# Designing a minibinder against a Pseudomonas Knr4/Smi1-like protein

The target is a Knr4/Smi1-like domain-containing protein from Pseudomonas, possibly just one domain of it. Its binding site is a hydrophobic patch of loops and strands, bordered by mostly acidic side chains.

Target sequence: MVKIIMATLINKEQQLTDIDIDSFEKLFVNKIPTSFKTHYKANNGGTPSESDMEKGLWGLPICGFYSIKYGKLKIENTITDIEFIDPEEKKYGTWAEYEFLPFAYDSGGNPIFLSLREEDYGHIYLYAPDGKNIFSISDDFEDFLKRLYQPQLSE

Starting 74-residue minibinder: MRRRRPKRIKSEAMRKYYKFAEELAKKYAKNKEDRRVIMDLGWYYMFYERKGDGVDLELFRNFIEEQFREYKKQ

Folding the sequences together gives this model.
């Protein structure tokens, strides 16, 4: 059995109701994965604690989660600011507004998002608008959360 | 004890490290879990172990190979 150490998220925004989550979901072209909704109902936004940040969130370069409905750094605003994802590498195709769900960001503020397109539903990417570079991160949101707590590195 | 913060990295450098990590995964990974470990080590290097702003694929390779070798011993 692999022992998993959960990161402690701080600075979370007001807890969402089921109605809030349902209203948020209606913005998008497809249903949002259940694992995502379960996570956000318990943790609306948030950043890793200073202790977890100093240890390095192992394997994935996350600095925080965007919130829903409440707070300054909201998913809704990120979608509006980006509106369209058109990577330089054409094999990834494009995402129109509400076909992607940006939920987190790296140290440079680059969004981490999941796809709501049928062909790659739930797959997680990192989008760096600088140069229109895209990077495959995880197969789905549940896998993404598990990889925040990778096995310890050798010294 | 040094306080560690994830470093900023430019998209061009990130792309170069990412693609090289994919090559290392093709070379060393025997399954999907192996690939995930190699790619995660690549991310960790980019944000926590990298020396300076330039791309140093030899240091990157050495880090990935050493850490992946230790992972496989478990």

The binder has an arginine-rich N-terminal loop and three helices. The loop lies against target E50, E54 and S107, while helix 1 covers target F135. Helix 2 sets W43 among target L60, L126, F135 and I137, and also reaches target D143 and R147.

All structures and binding outcomes here are computational estimates, and none has been measured. Each round makes substitutions in the incumbent, the best design so far, and is ranked against it.

## The N-terminal loop and the faces of helices 1 and 2

Round 1 combines Y18W, R36K and F47M, and ranks far lower than the starting design. Binder W18 still rests on target F135 but lacks the tyrosine's hydrogen bond to the target S136 backbone. Binder K36 preserves the salt bridge to target D143, while M47 keeps target P61 and loses D106. The losses at positions 18 and 47 are plausible causes, but the three effects cannot be separated.

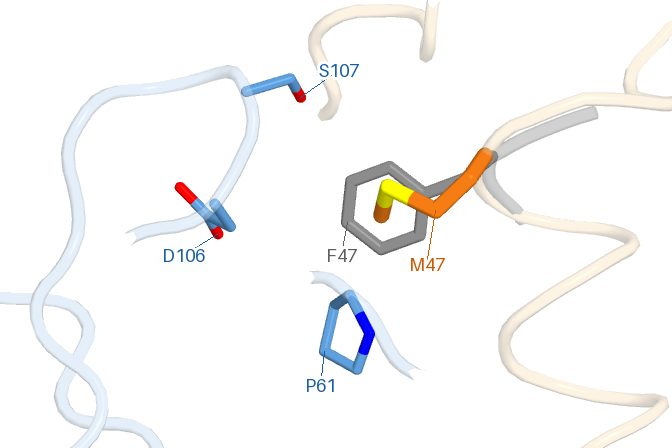
F47M beside target P61, D106 and S107, with the old side chain gray, the new one orange and target residues blue. Throughout, dashed lines are the polar contacts of just the one model drawn; the discussion ignores those that don't recur across predictions.

Round 2 tries R3I alone, which is expected to hurt greatly. Binder R3 lies against target E54 and forms a salt bridge with it, whereas the variant cannot be placed reliably on the target. Isoleucine has neither charge nor comparable reach, which suggests that arginine helps tether the loop to this acidic edge.

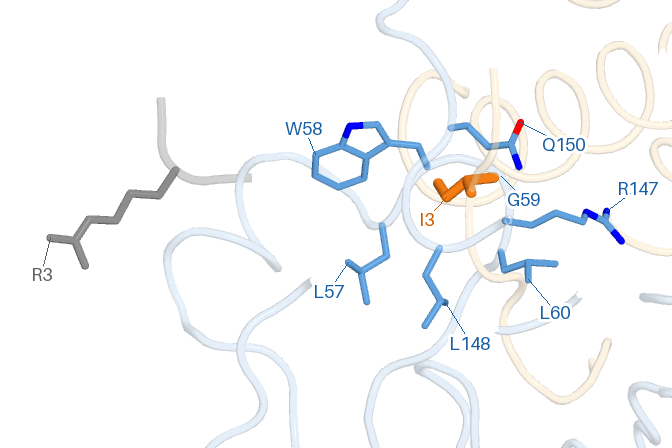
R3I, with the variant laid onto the earlier pose and target L57, W58, L60 and R147 drawn.

In round 3, R3K, S11P and F60Y together rank far lower. Although still positive, binder K3 makes no lasting contact with the target. Binder P11 meets target A128, giving up the serine's contact with target D130 and hydrogen bond to N133. Binder position 60 stays off the interface, and F47 loses target D106. Charge alone may be insufficient at position 3, though the proline could also explain the drop.

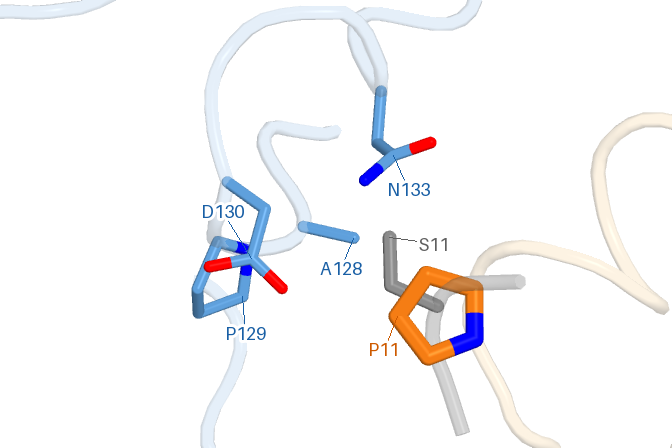
S11P with target A128, P129, D130 and N133.

Round 4 brings S11G, R36Q and F47M, and the design ranks lower. Binder G11 only grazes the target and has no hydroxyl to offer target N133. Binder Q36 replaces the salt bridge to target D143 with a hydrogen bond, and M47 again misses target D106. Any of these changes could contribute.

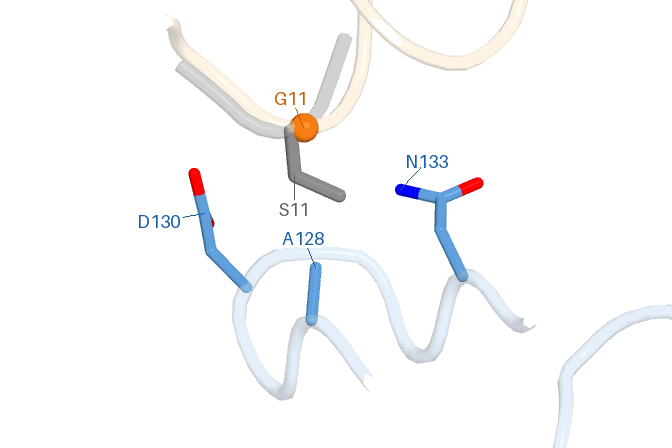
S11G with target A128, D130 and N133.

M14Y, the single substitution of round 5, is expected to hurt badly. Binder M14 nestles against target L126 and F135, and with tyrosine no dependable binding arrangement emerges. A flexible methionine probably fits this hydrophobic spot in a way that a rigid ring with a polar tip cannot.

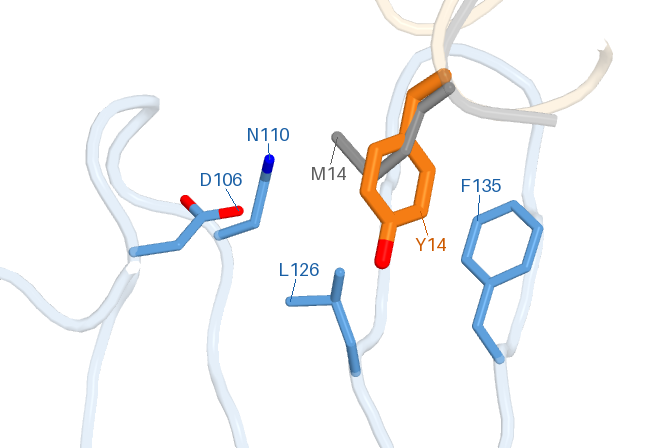
M14Y with target D106, N110, L126 and F135.

## Helix 2 and its flanking contacts

Round 6 tests R36Y, which ranks higher. The arginine's salt bridge to target D143 gives way to a ring that lies against target S138, D143 and R147, with hydrogen bonds to D143 and the D139 backbone. Binder K32 picks up a salt bridge to target D143, and binder R3 gains one to target E50. Tyrosine seems to suit this rim by combining broad packing with hydrogen bonding, whereas the earlier arginine, lysine and glutamine engage only D143. The R36Y design becomes the incumbent.

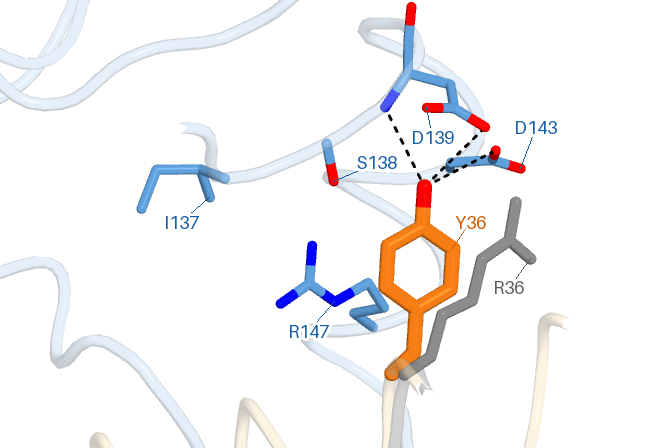
R36Y with target S138, D139, D143 and R147.

Round 7 adds M14A, V37T and F47L, and ranks far lower. In the incumbent, M14 contacts target F135, F47 covers target P61 and D106, and V37 just brushes target Q150. The variant has no reliable placement. Shrinking two hydrophobic side chains at the interface is a likely cause, although neither change is isolated.

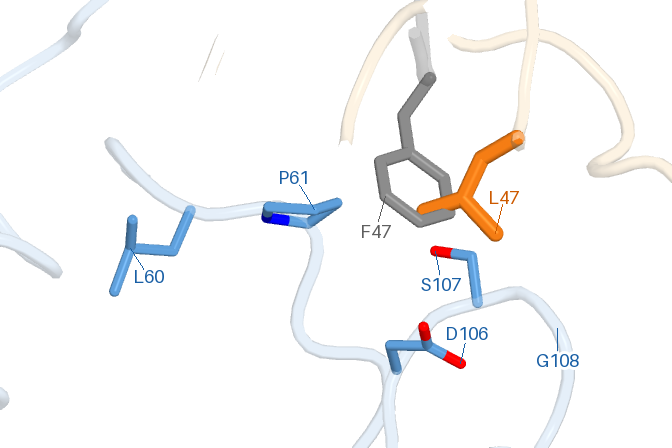
F47L with target L60, P61, D106 and S107.

The round 8 set of M14G, R15K and Q74R is expected to hurt severely. Binder positions 14 and 15 both let go of target F135, and position 15 also leaves target N133. The binder sits differently, with R74 close to the like charge of target K91. Losing the grip of helix 1 may permit this rearrangement.

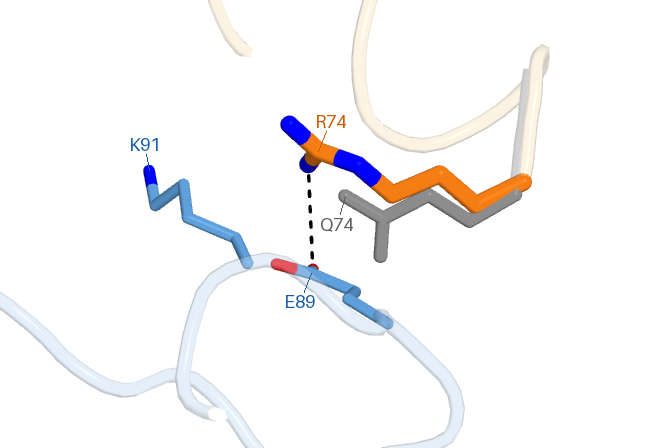
Q74R with target E89 and K91, the old binder laid onto the new pose.

Round 9 makes L41I and ranks about level, so the incumbent stays. Binder L41 leans on target L153, while isoleucine only skims target W58. That leucine contact appears to add little.

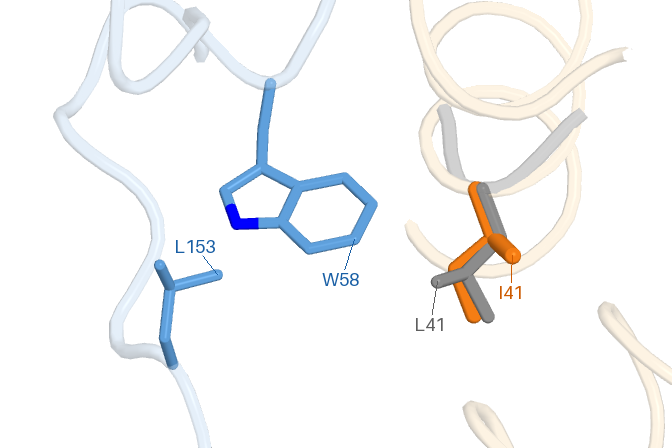
L41I with target W58 and L153.

With E70G in round 10, the ranking is essentially unchanged, and the substitution is not kept. Glutamate and glycine alike make only glancing contact with target S154, so this helix 3 side chain seems dispensable at the interface.

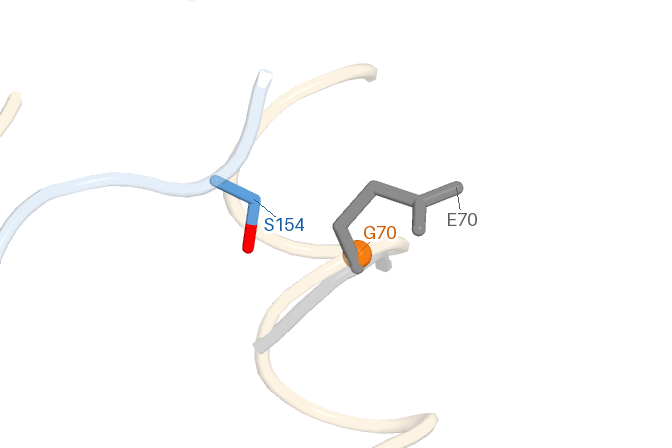
E70G with target S154.

## The polar border of the hydrophobic patch

Round 11 combines R3L, K10L and D40Y, and ranks far lower. The incumbent pairs R3 with target E50 and D40 with target R147. Binder D40 also sits against target G59, and K10 lightly touches target D130. Without these charged side chains, no credible complex is predicted. The missing salt bridges are a reasonable explanation, and a bulky ring at position 40 may add crowding.

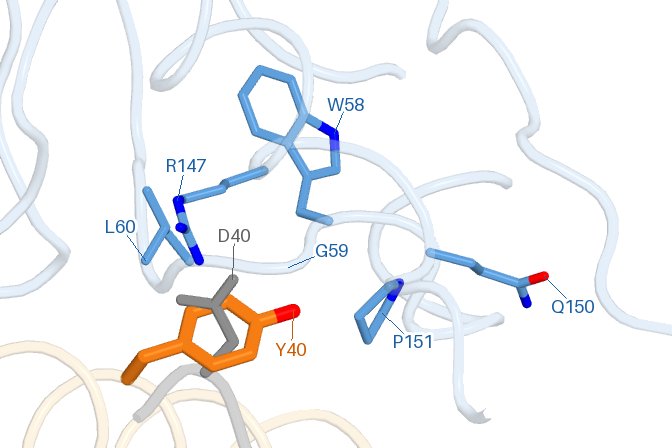
D40Y with target W58, G59, R147 and Q150.

In round 12, R8M, E12A and R15M are together expected to hurt greatly. Binder R8 and E12 have only marginal contacts, with target S107 and N133 respectively, but R15 lies along target N133 and F135. The variant's position is uncertain. R15M disturbs the most substantial contact, though this does not establish it as the cause.

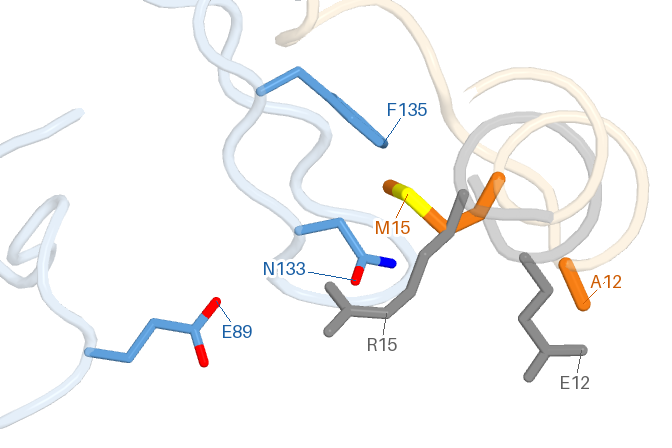
R15M and E12A with target E89, N133 and F135, the variant laid onto the earlier pose.

Round 13 introduces Y48R, Q67S and Q74M, which rank lower. Binder R48 hydrogen bonds to the backbone of target M53 and E54, but lacks the ring's packing against target G56 and P61. Binder S67 loses the hydrogen bond to the target S154 backbone, and M74 stays clear of the target. Binder R5, R15 and D40 also shed contacts. Extra backbone bonding may be a poor exchange for aromatic packing here.

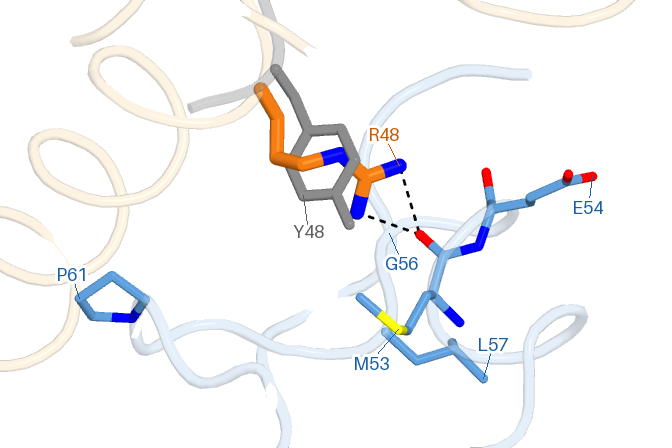
Y48R with target M53, E54, G56 and P61.

D40E, alone in round 14, ranks about the same and is not carried forward. The longer acid retains the salt bridge to target R147 and rests on target W58 instead of G59. Some contacts of binder R5, P6 and K7 disappear without an evident net cost. Position 40 appears to accept either acid.

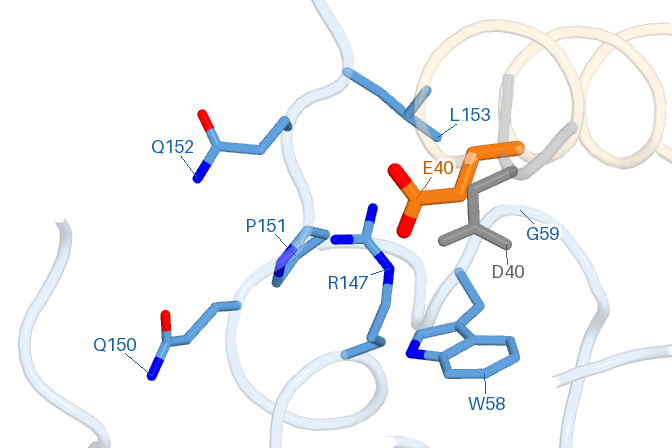
D40E with target W58, G59, R147 and Q150.

Round 15 groups P6T, M14Y and D40R, and ranks far lower. The incumbent's P6 fits against target M53, P61 and S107, its M14 against F135, and its D40 against G59 and R147. The variant finds no trustworthy binding position. M14Y has that effect by itself in round 5, so possible repulsion between binder R40 and target R147 is not needed to explain the result.

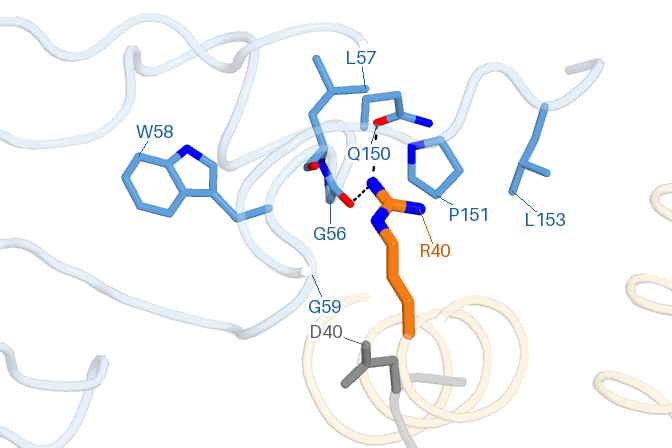
D40R with target W58, G59, Q150 and L153.

Y18L, Y36R and D40N make up round 16 and are expected to hurt heavily. Binder L18 keeps target F135 but loses the hydrogen bond to the S136 backbone. Binder R36 regains its salt bridge to target D143 while giving up S138 and D139, and neutral binder N40 cannot form an ion pair with target R147. Reversing round 6 probably accounts for part of the drop.

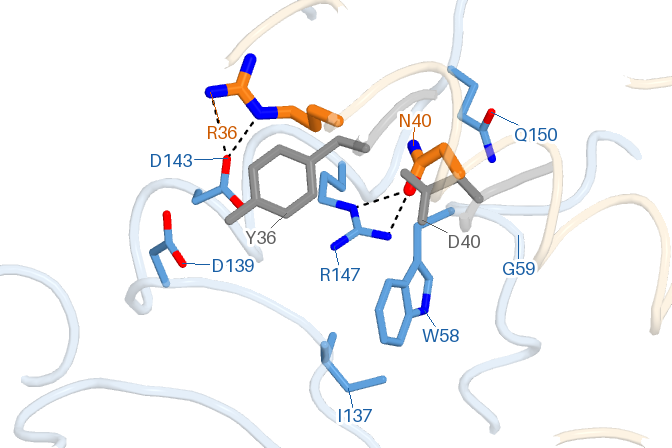
Y36R and D40N with target G59, D139, D143 and R147.

## Around target D106, D130 and E54

Round 17 combines R8K, F47Y and R50G, and ranks higher. Binder Y47 keeps the ring's contacts with target P61 and D106, adds L60, and hydrogen bonds to D106. Binder K8 settles against target G108, where arginine only brushed S107, and position 50 stays off the interface. Elsewhere, binder M14 regains target L126, and Y36 loses its hydrogen bond to target D143.

Tyrosine plausibly suits position 47 because its ring meets hydrophobic residues while its hydroxyl can reach a carboxylate, but no variant isolates its contribution. All three substitutions enter the incumbent.

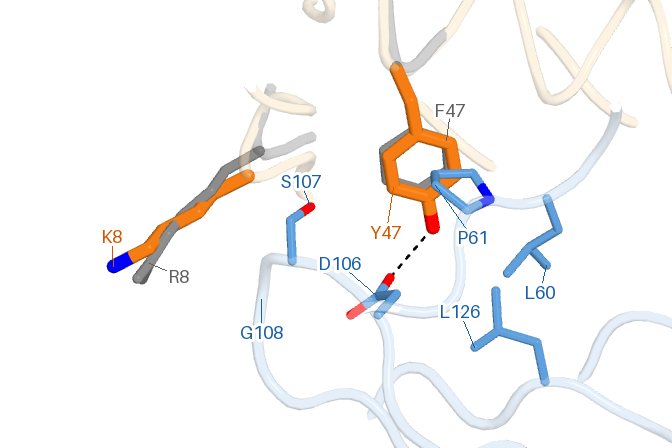
F47Y and R8K with target L60, P61, D106 and G108.

Round 18 tests S11P by itself, and it ranks far lower. Binder S11 hydrogen bonds to target N133 and, through its backbone, to target D130. Proline holds neither, the binder shifts, and R3, R4 and R5 lose contacts with target E54 and M53. Proline lacks both a hydroxyl and a backbone NH, which likely explains the result and agrees with round 3.

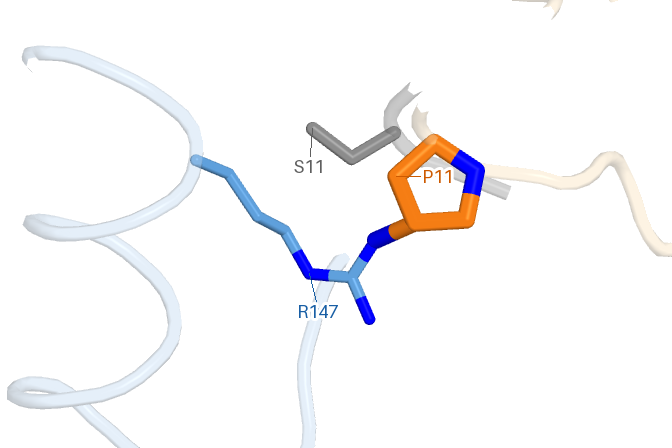
S11P with target R147, the old binder laid onto the new pose.

R4F, in round 19, is expected to hurt greatly. Binder R4 hydrogen bonds to the backbone of target E54, and the phenylalanine variant cannot be positioned with confidence. An uncharged ring is probably a poor partner for this acidic edge.

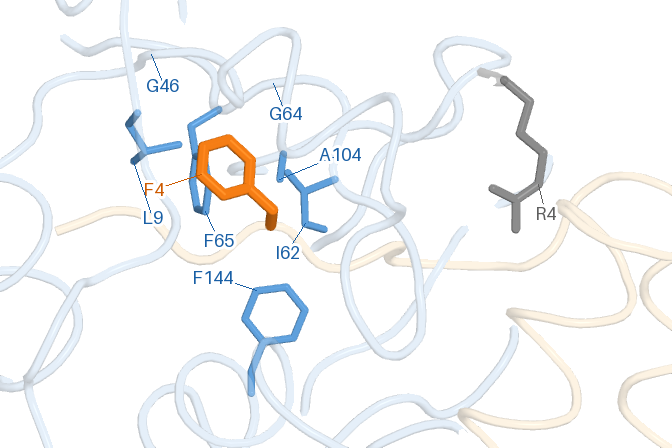
R4F, with the variant laid onto the earlier pose and target I62, F65, A104 and F144 drawn.

## The whole interface

The best design is the round 17 incumbent, carrying R8K, R36Y, F47Y and R50G. It ranks far higher than the start, and its interface is predicted with confidence.

Final sequence: MRRRRPKKIKSEAMRKYYKFAEELAKKYAKNKEDRYVIMDLGWYYMYYEGKGDGVDLELFRNFIEEQFREYKKQ

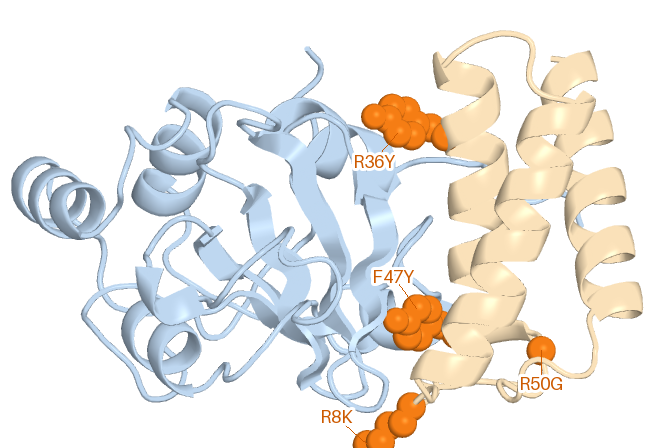
The final complex, with the target pale blue, the binder pale orange and side chains that differ from the start as orange spheres.

The predictions favor a hydrophobic center, with binder M14 and W43 over target L126 and F135, although W43 is never varied. Around it they favor tyrosines that both pack and hydrogen bond: Y36 by target D139 and R147, Y47 by target P61 and D106, Y18 by target F135 and S136, and Y48 by target M53 and P61. Of these, only Y36 is supported by a single substitution.

At the edges, the predictions favor arginines at binder positions 3 and 4 facing target E54, serine at 11 for target D130 and N133, and either acid at 40 for target R147. Binder positions 41 and 70 tolerate the changes tried.

The clearest things to avoid are hydrophobic replacements for those two arginines, proline at 11 and tyrosine at 14. On the weaker evidence of combined substitutions, the predictions also disfavor shrinking binder M14, replacing R15, removing the acid at 40, and giving up the rings at 47 and 48.